# Mutating an antibody Fv against a BrnT family toxin

The starting design was an antibody Fv that sat across a lysine-rich helix of a BrnT family toxin and the neighbouring strands. All structures and binding effects described here were computed, not measured.

Target: MLINSIIWLSDIIDKLEKKHAVTTNDVENIFKDLPVFHRIERGKVKGEHVYRALGRTDSGRYLVVFFIYKRTHEALVISARDMTEKEKKIYAKRK

Starting design: VH: QVQLVQSGAEVKKPGASVKVSCKASGYTSRFDDIHWVRQAPGQGLEWMGYISTEDGEAKYNEKFKGKATMTSDTSASTAYMELSSLRSDDTAVYYCAREYEFDFVGMDYWGQGTTVTVSS VL: DIVMTQSPSTLSASVGDRVTITCKASQSGKFLVAWYQQKPGKAPKLLISDETKLQSGVPSRFSGSGSGTEFTLTISSLQPDDFATYFCQQVRGGRYTFGQGTKLEIK

Structure prediction before any mutation:
Amino acid sequence: MLINSIIWLSDIIDKLEKKHAVTTNDVENIFKDLPVFHRIERGKVKGEHVYRALGRTDSGRYLVVFFIYKRTHEALVISARDMTEKEKKIYAKRK
Amino acid sequence: QVQLVQSGAEVKKPGASVKVSCKASGYTSRFDDIHWVRQAPGQGLEWMGYISTEDGEAKYNEKFKGKATMTSDTSASTAYMELSSLRSDDTAVYYCAREYEFDFVGMDYWGQGTTVTVSS
Amino acid sequence: DIVMTQSPSTLSASVGDRVTITCKASQSGKFLVAWYQQKPGKAPKLLISDETKLQSGVPSRFSGSGSGTEFTLTISSLQPDDFATYFCQQVRGGRYTFGQGTKLEIK
Repeated sequence: MLINSIIWLSDIIDKLEKKHAVTTNDVENIFKDLPVFHRIERGKVKGEHVYRALGRTDSGRYLVVFFIYKRTHEALVISARDMTEKEKKIYAKRK
Repeated sequence: QVQLVQSGAEVKKPGASVKVSCKASGYTSRFDDIHWVRQAPGQGLEWMGYISTEDGEAKYNEKFKGKATMTSDTSASTAYMELSSLRSDDTAVYYCAREYEFDFVGMDYWGQGTTVTVSS
Repeated sequence: DIVMTQSPSTLSASVGDRVTITCKASQSGKFLVAWYQQKPGKAPKLLISDETKLQSGVPSRFSGSGSGTEFTLTISSLQPDDFATYFCQQVRGGRYTFGQGTKLEIK
């Protein structure tokens, strides 16, 4: 999957930091090391679906990032958090 | 629209257990977290924890670890909360509530509440 | 653990009044705050997310503000339907805490 850039909305940045203790740097970090991508839900806009990216930061933190994949090949991040144990197993199987 | 329908009122003796159900229907999501909130008579709201619909993993308020057990049955769209070793001060209304992961924070749909009465 | 302390605990007001309810956190930090309304015998109803975001179907006379450790819910002109108990709720690091509640009574 080609990701040209990440789109950040201020409300999303705020939620990630406060609710999940995840920074924009954490999210950007997992995208640079070829995360595992899955389509998980149809988006509201035709041809723009919700995906997840499973990846690890340089510090070894296991993150899942949820985003809408735009037709421009931009990732509009809508949530991110630490992986659950189930998600870590999925990630390990695919890496 | 999401609906949460809880199991009916329970009367229990001290030392017993109770399991409350919360069935979700309507426009639900695998990214719904189901929270449990208690309210003792005449008291405020107290957060107990939540369970992830996607993974079945629970996060507990430390106060309720060992007291409450949260589980889910995704095939039945039902979350459960079990209270063990009941005491009279466990008498309360227990609510389930949904929070959607991809929205602003807050529990936007609530069950009707389940009254659990513990009396000797 | 973070304690959310609401003030006042009880508030008497008349229809048409402007009312402010305050919620104060026991520790400094970054929180997300939600506000709920609860009427007797009913489940709570979410009014405001993320300090300021009004929920769909909630009248525009309700507003939220605040940052840091102090957050407020304001009702600009009370209506008869607004007499209820109000709760703030904080979220930080996946942990949730309700305030003790503020009962808004008719004067």

Numbering runs sequentially along each chain. The light chain gathered around target K15, K18 and K19 on the helix. Heavy-chain F31 and F102 covered a hydrophobic patch formed by target I40, F66 and I78, while CDR-H2 rested near target T84. This design was the initial reference, meaning the best design so far.

## Mutant 1

Three mutations came together: heavy-chain R to K at position 30, heavy-chain F to M at 102, and light-chain K to Y at 53. The original residues had contacted the target's I40 backbone, F66 patch and D11, respectively. Against the reference, predicted binding was far worse. No reliable pose emerged, and no single mutation could be blamed.

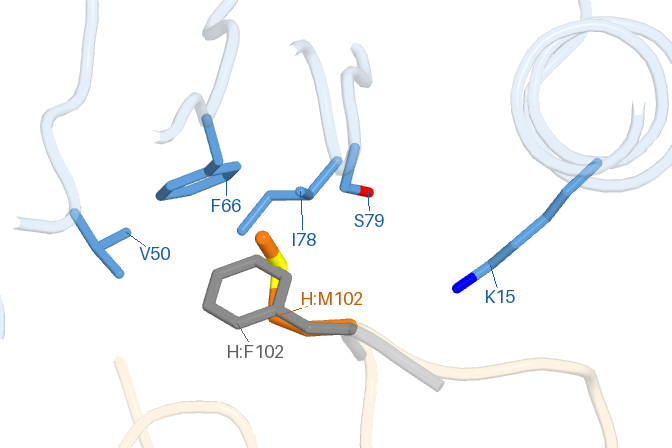
Heavy-chain F to M at 102, overlaid on the reference pose, with the old side chain gray, the new orange, and target residues including F66 and I78 blue. In every panel, a dashed line is a polar contact in that particular model; the text goes by what most predictions agree on, which may be fewer bonds.

## Mutant 2

Heavy-chain F to L at position 102 replaced the ring lying against target F66, I78 and S79. After this mutation, predicted affinity was lower. Leucine still reached F66 and I78 but lost S79, and heavy-chain E101 switched its salt bridge from target R81 to K19. The smaller side chain probably filled the patch less well.

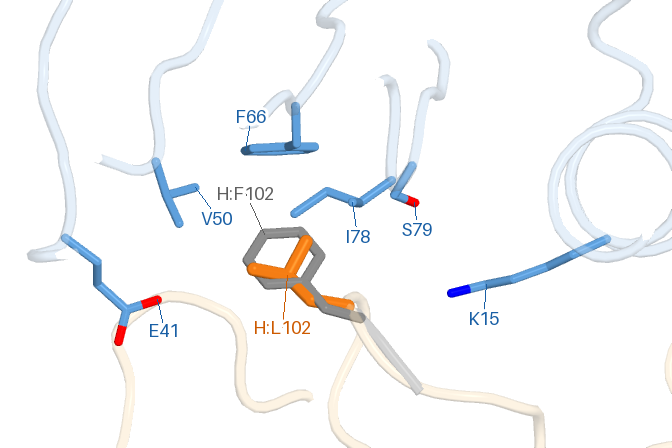
Heavy-chain F to L at 102, beside target F66, I78 and S79.

## Mutant 3

Heavy-chain F to I at position 102 put a beta-branched residue on the same patch. Computed affinity after the swap was sharply reduced. The complex could not be placed with confidence; branching near the backbone may have suited this loop less than leucine's shape did.

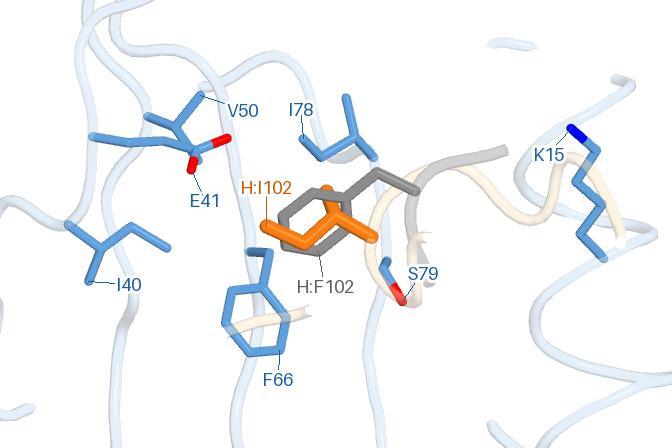
Heavy-chain F to I at 102, near target I40, F66 and I78.

## Mutant 4

Heavy-chain R to K at position 30 came alone this time. The arginine had hydrogen-bonded to the target's I40 backbone, close to positively charged target R52. The mutant was predicted to bind far worse than the reference. Its pose was uncertain, but since lysine kept the charge, arginine's reach or bonding geometry likely mattered.

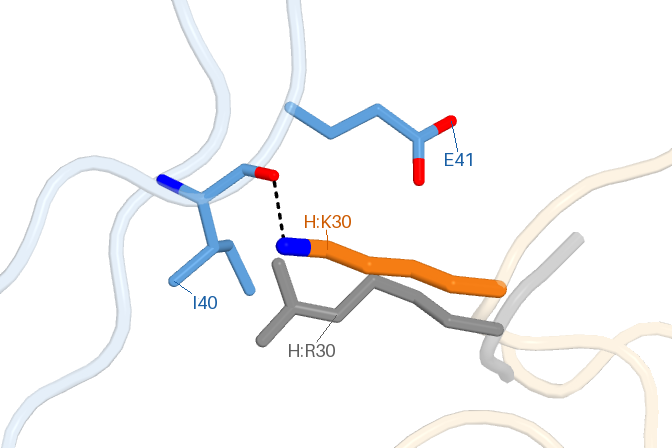
Heavy-chain R to K at 30, by target I40 and E41.

## Mutant 5

Heavy-chain D to Q at position 103 accompanied light-chain L to E at 32 and V to E at 91. The aspartate's backbone had bonded to target K15, the leucine had leaned on K15 and K18, and the valine on K19. Afterwards, expected affinity was much lower, with no dependable pose. Acids can pair with lysines, but these may have sacrificed packing against their hydrocarbon stems.

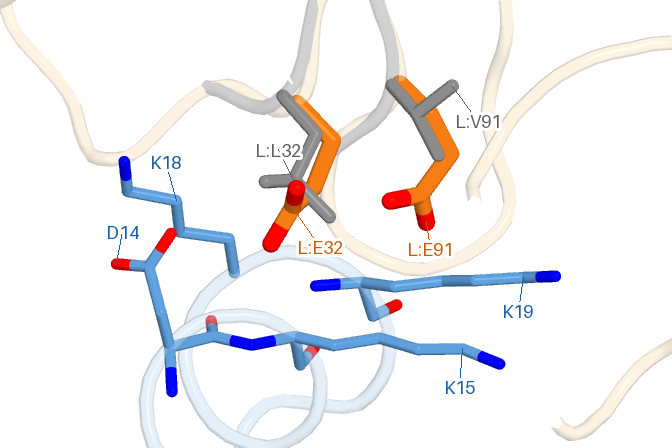
Light-chain L to E at 32 and V to E at 91, overlaid on the reference pose near target K15, K18 and K19.

## Mutant 6

Heavy-chain E to Q at position 101 neutralized a residue that had paired with target R81 and bonded through its backbone to K15. Modelled affinity was greatly reduced. No convincing complex formed, and with side-chain size preserved, losing the salt bridge was the likeliest cause.

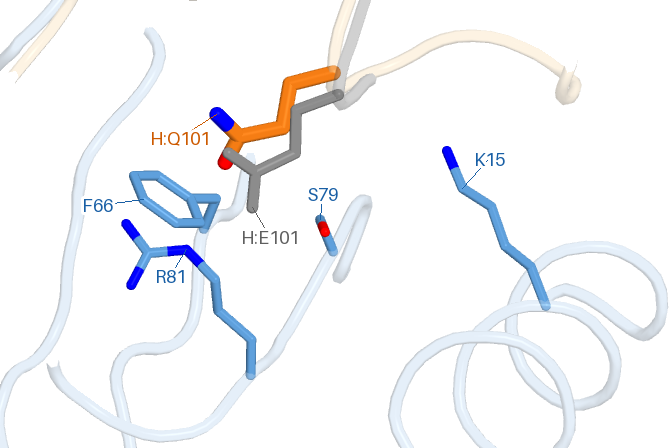
Heavy-chain E to Q at 101, with target K15 and R81.

## Mutant 7

Light-chain R to L at position 92 changed a residue that had only grazed target K18 and K19. Relative to the reference, predicted binding was far worse. The pose was unresolved, and those faint contacts did not explain the loss.

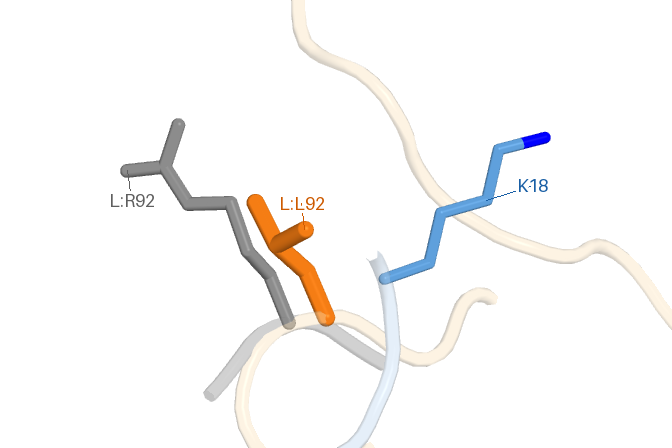
Light-chain R to L at 92, near target K18.

## Mutant 8

The light chain took F to W at position 31, G to D at 93 and Y to R at 96. All three originals had hydrogen-bonded to target K18 or K19, the first two through their backbones. After these mutations, computed affinity was far lower. There was no trustworthy pose, though arginine near K19 could have added repulsion.

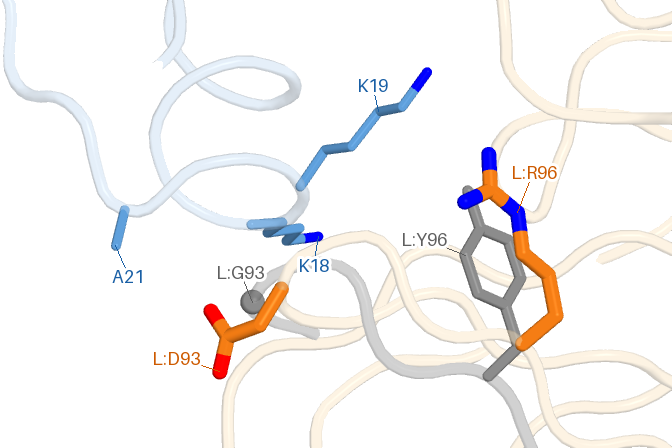
Light-chain G to D at 93 and Y to R at 96, by target K18 and K19.

## Mutant 9

Light-chain F to W at position 31, whose backbone had bonded to target K18, was tested separately. Predicted affinity was heavily reduced, with no settled pose. The larger ring perhaps displaced the loop, and this mutation could have sufficed to sink the preceding triple.

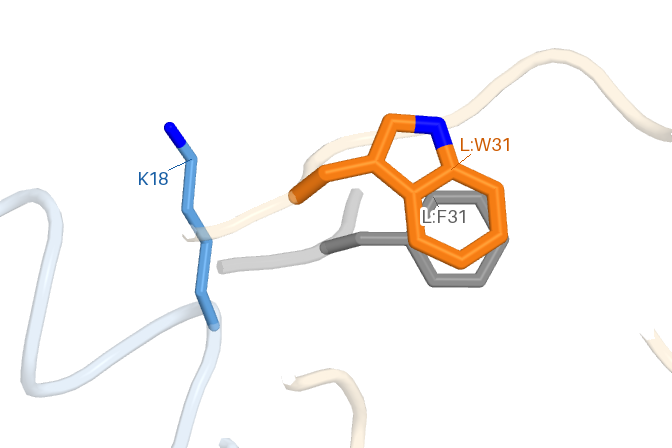
Light-chain F to W at 31, beside target K18.

## Mutant 10

Heavy-chain Y to L at position 100 removed a ring that had just brushed target E41. In the prediction, this mutant fared far worse than the reference and found no clear pose. So slight a contact explained little; the ring may have supported CDR-H3.

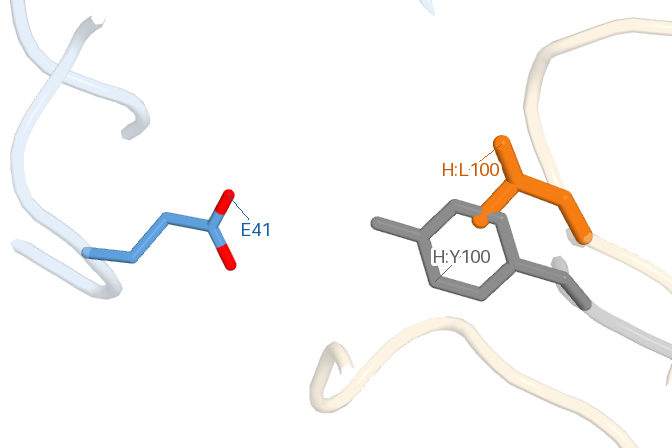
Heavy-chain Y to L at 100, near target E41.

## Mutant 11

Heavy-chain F to L at position 31 shrank a side chain nestled against target I40 and F66. Following the change, modelled affinity was much lower. Placement was unreliable, suggesting that this patch needed the broad aromatic surface.

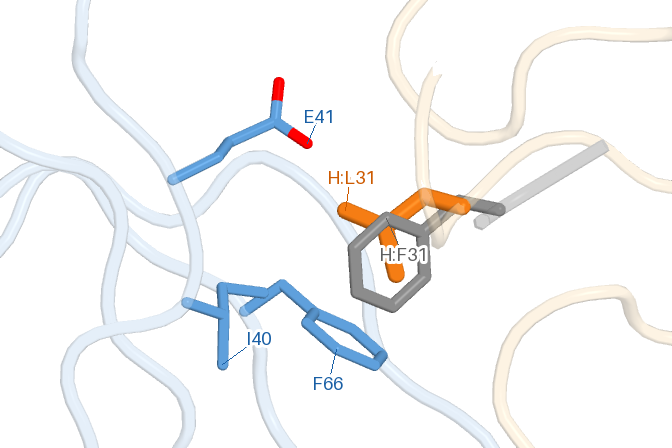
Heavy-chain F to L at 31, with target I40 and F66.

## Mutant 12

Heavy-chain S to Y at position 52 and F to L at 102 joined light-chain R to H at 92. The serine had lacked a stable contact, the phenylalanine had covered the target's F66 patch, and the arginine had skimmed target K18 and K19. Predicted affinity improved, and this mutant became the reference.

Tyrosine now lay against target R81 and T84, leucine held F66 and I78, and histidine remained peripheral. Because leucine alone had hurt, the tyrosine's added packing was a plausible source of the gain, although it was never separated from the histidine.

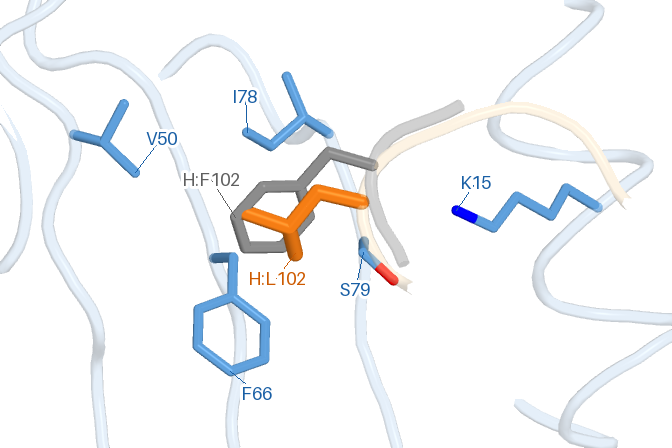
Heavy-chain F to L at 102, near target F66 and I78.

## Mutant 13

Light-chain G to D at position 93 added a side chain where the backbone had bonded to those of target K18 and K19. Against the new reference, computed binding was about equivalent, and glycine was retained. Both bonds survived, presumably because they needed no particular side chain. New heavy-chain contacts with target E41 and D11 brought no clear benefit.

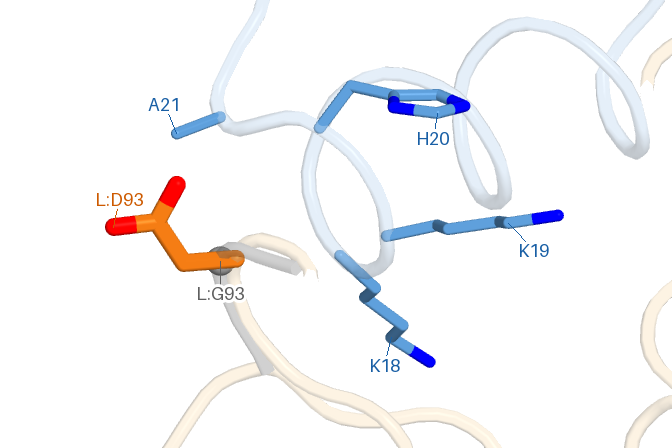
Light-chain G to D at 93, beside target K18 and K19.

## Mutant 14

Light-chain K to R at position 30 altered a residue salt-bridged to target E17 and resting on K18. After the mutation, expected affinity was lower. Arginine kept both interactions, so the contacts left the decline unexplained.

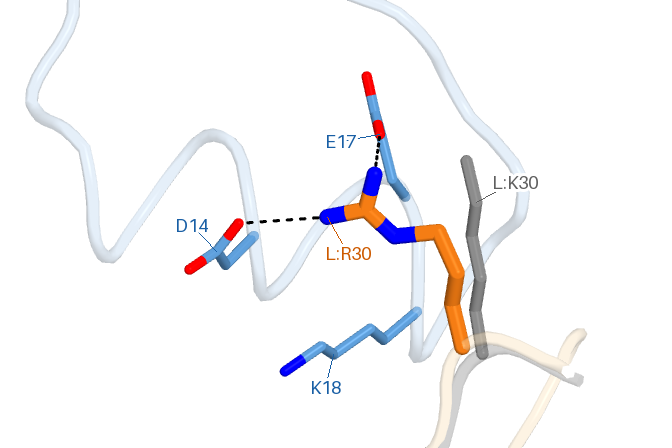
Light-chain K to R at 30, with target E17 and K18.

## Mutant 15

Heavy-chain L to P at position 102 replaced the leucine touching target F66 and I78. Predicted affinity was severely reduced, without a credible pose. Proline probably constrained the loop and covered less of the patch.

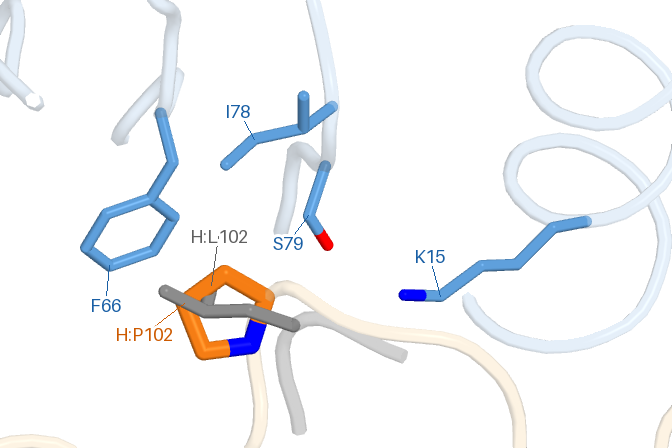
Heavy-chain L to P at 102, by target F66 and I78.

## Mutant 16

Heavy-chain E to L at position 57 and V to K at 105 came with light-chain F to G at 31. The glutamate had engaged target T84 and the E85 backbone; the others had lightly touched target K19 and K18, respectively. Compared with the reference, modelled binding was far worse, and the pose doubtful. A lost hydrogen bond, charge repulsion or a looser loop could each have contributed.

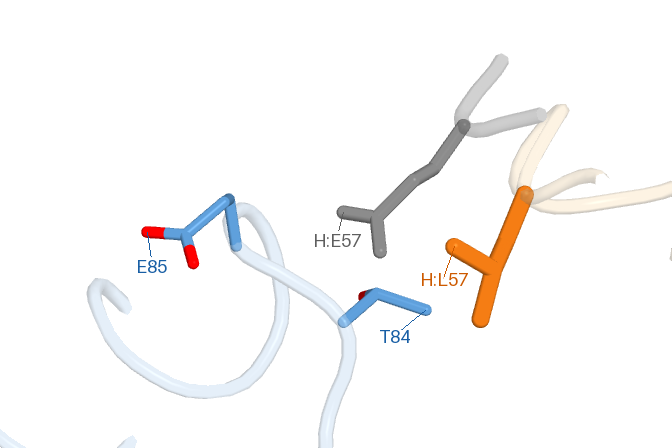
Heavy-chain E to L at 57, near target T84 and E85.

## Mutant 17

Heavy-chain Y to D at position 52 exchanged the ring against target R81 and T84 for a short acid. Afterwards, predicted affinity was far lower. No firm pose emerged; a negative charge near R81 apparently could not replace the ring's packing.

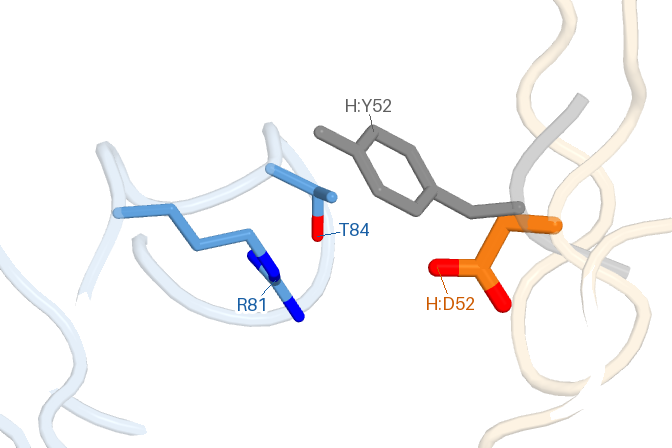
Heavy-chain Y to D at 52, beside target R81 and T84.

## Mutant 18

Heavy-chain G to T at position 106 changed a CDR-H3 residue with no lasting target contact. Computed affinity improved, making this mutant the reference.

Threonine also stayed off the target, but heavy-chain F104 gained packing against target I12 and K15, and heavy-chain E101 against R81. Heavy-chain Y52 lost its R81 contact, and the loop gave up its backbone bonds to K15. Replacing flexible glycine may have favored a better-fitting loop shape.

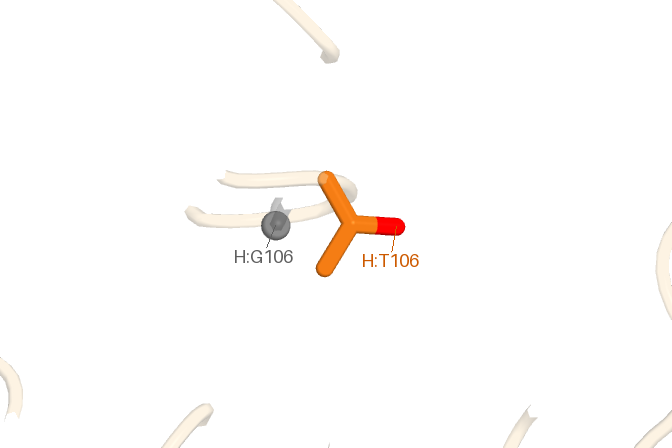
Heavy-chain G to T at 106, with no target residue near enough to draw.

## What the target wanted

Mutant 18 was best overall, with a confident modelled interface and far better predicted binding than the start. It carried forward heavy-chain Y52, L102 and T106 and light-chain H92.

Final design: VH: QVQLVQSGAEVKKPGASVKVSCKASGYTSRFDDIHWVRQAPGQGLEWMGYIYTEDGEAKYNEKFKGKATMTSDTSASTAYMELSSLRSDDTAVYYCAREYELDFVTMDYWGQGTTVTVSS VL: DIVMTQSPSTLSASVGDRVTITCKASQSGKFLVAWYQQKPGKAPKLLISDETKLQSGVPSRFSGSGSGTEFTLTISSLQPDDFATYFCQQVHGGRYTFGQGTKLEIK

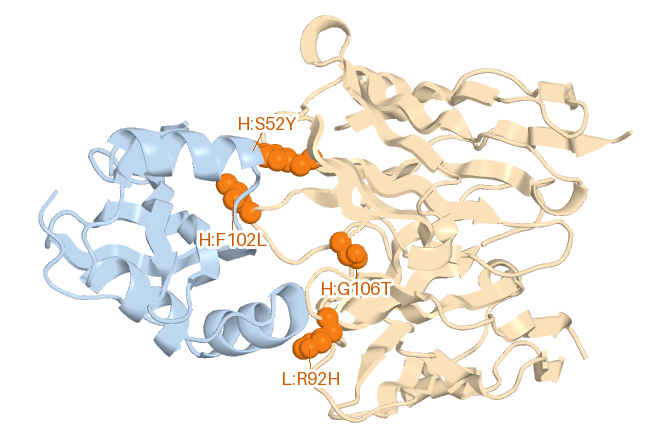
The final complex, with the target pale blue, the binder pale orange and the mutated side chains as orange spheres.

On the heavy chain, the predictions favored aromatics at 31, 52 and 104, facing the target's F66 patch, T84 and lysine-rich helix, respectively. They also favored acids at 99 and 101 for target K19 and R81, arginine at 30, tyrosine at 100 and threonine at 106. Position 102 preferred phenylalanine in isolation but accommodated leucine.

On the light chain, they favored lysine at 30 for target E17, phenylalanine at 31, hydrophobic residues at 32 and 91, and backbone bonds from 93 and 94. Acids at 50 and 51 paired with target K15 and K18 in the final model.

The predictions argued against isoleucine or proline at heavy-chain 102, neutralizing heavy-chain E101, aspartate at heavy-chain 52, leucine at light-chain 92, and assuming that a conservative swap was harmless.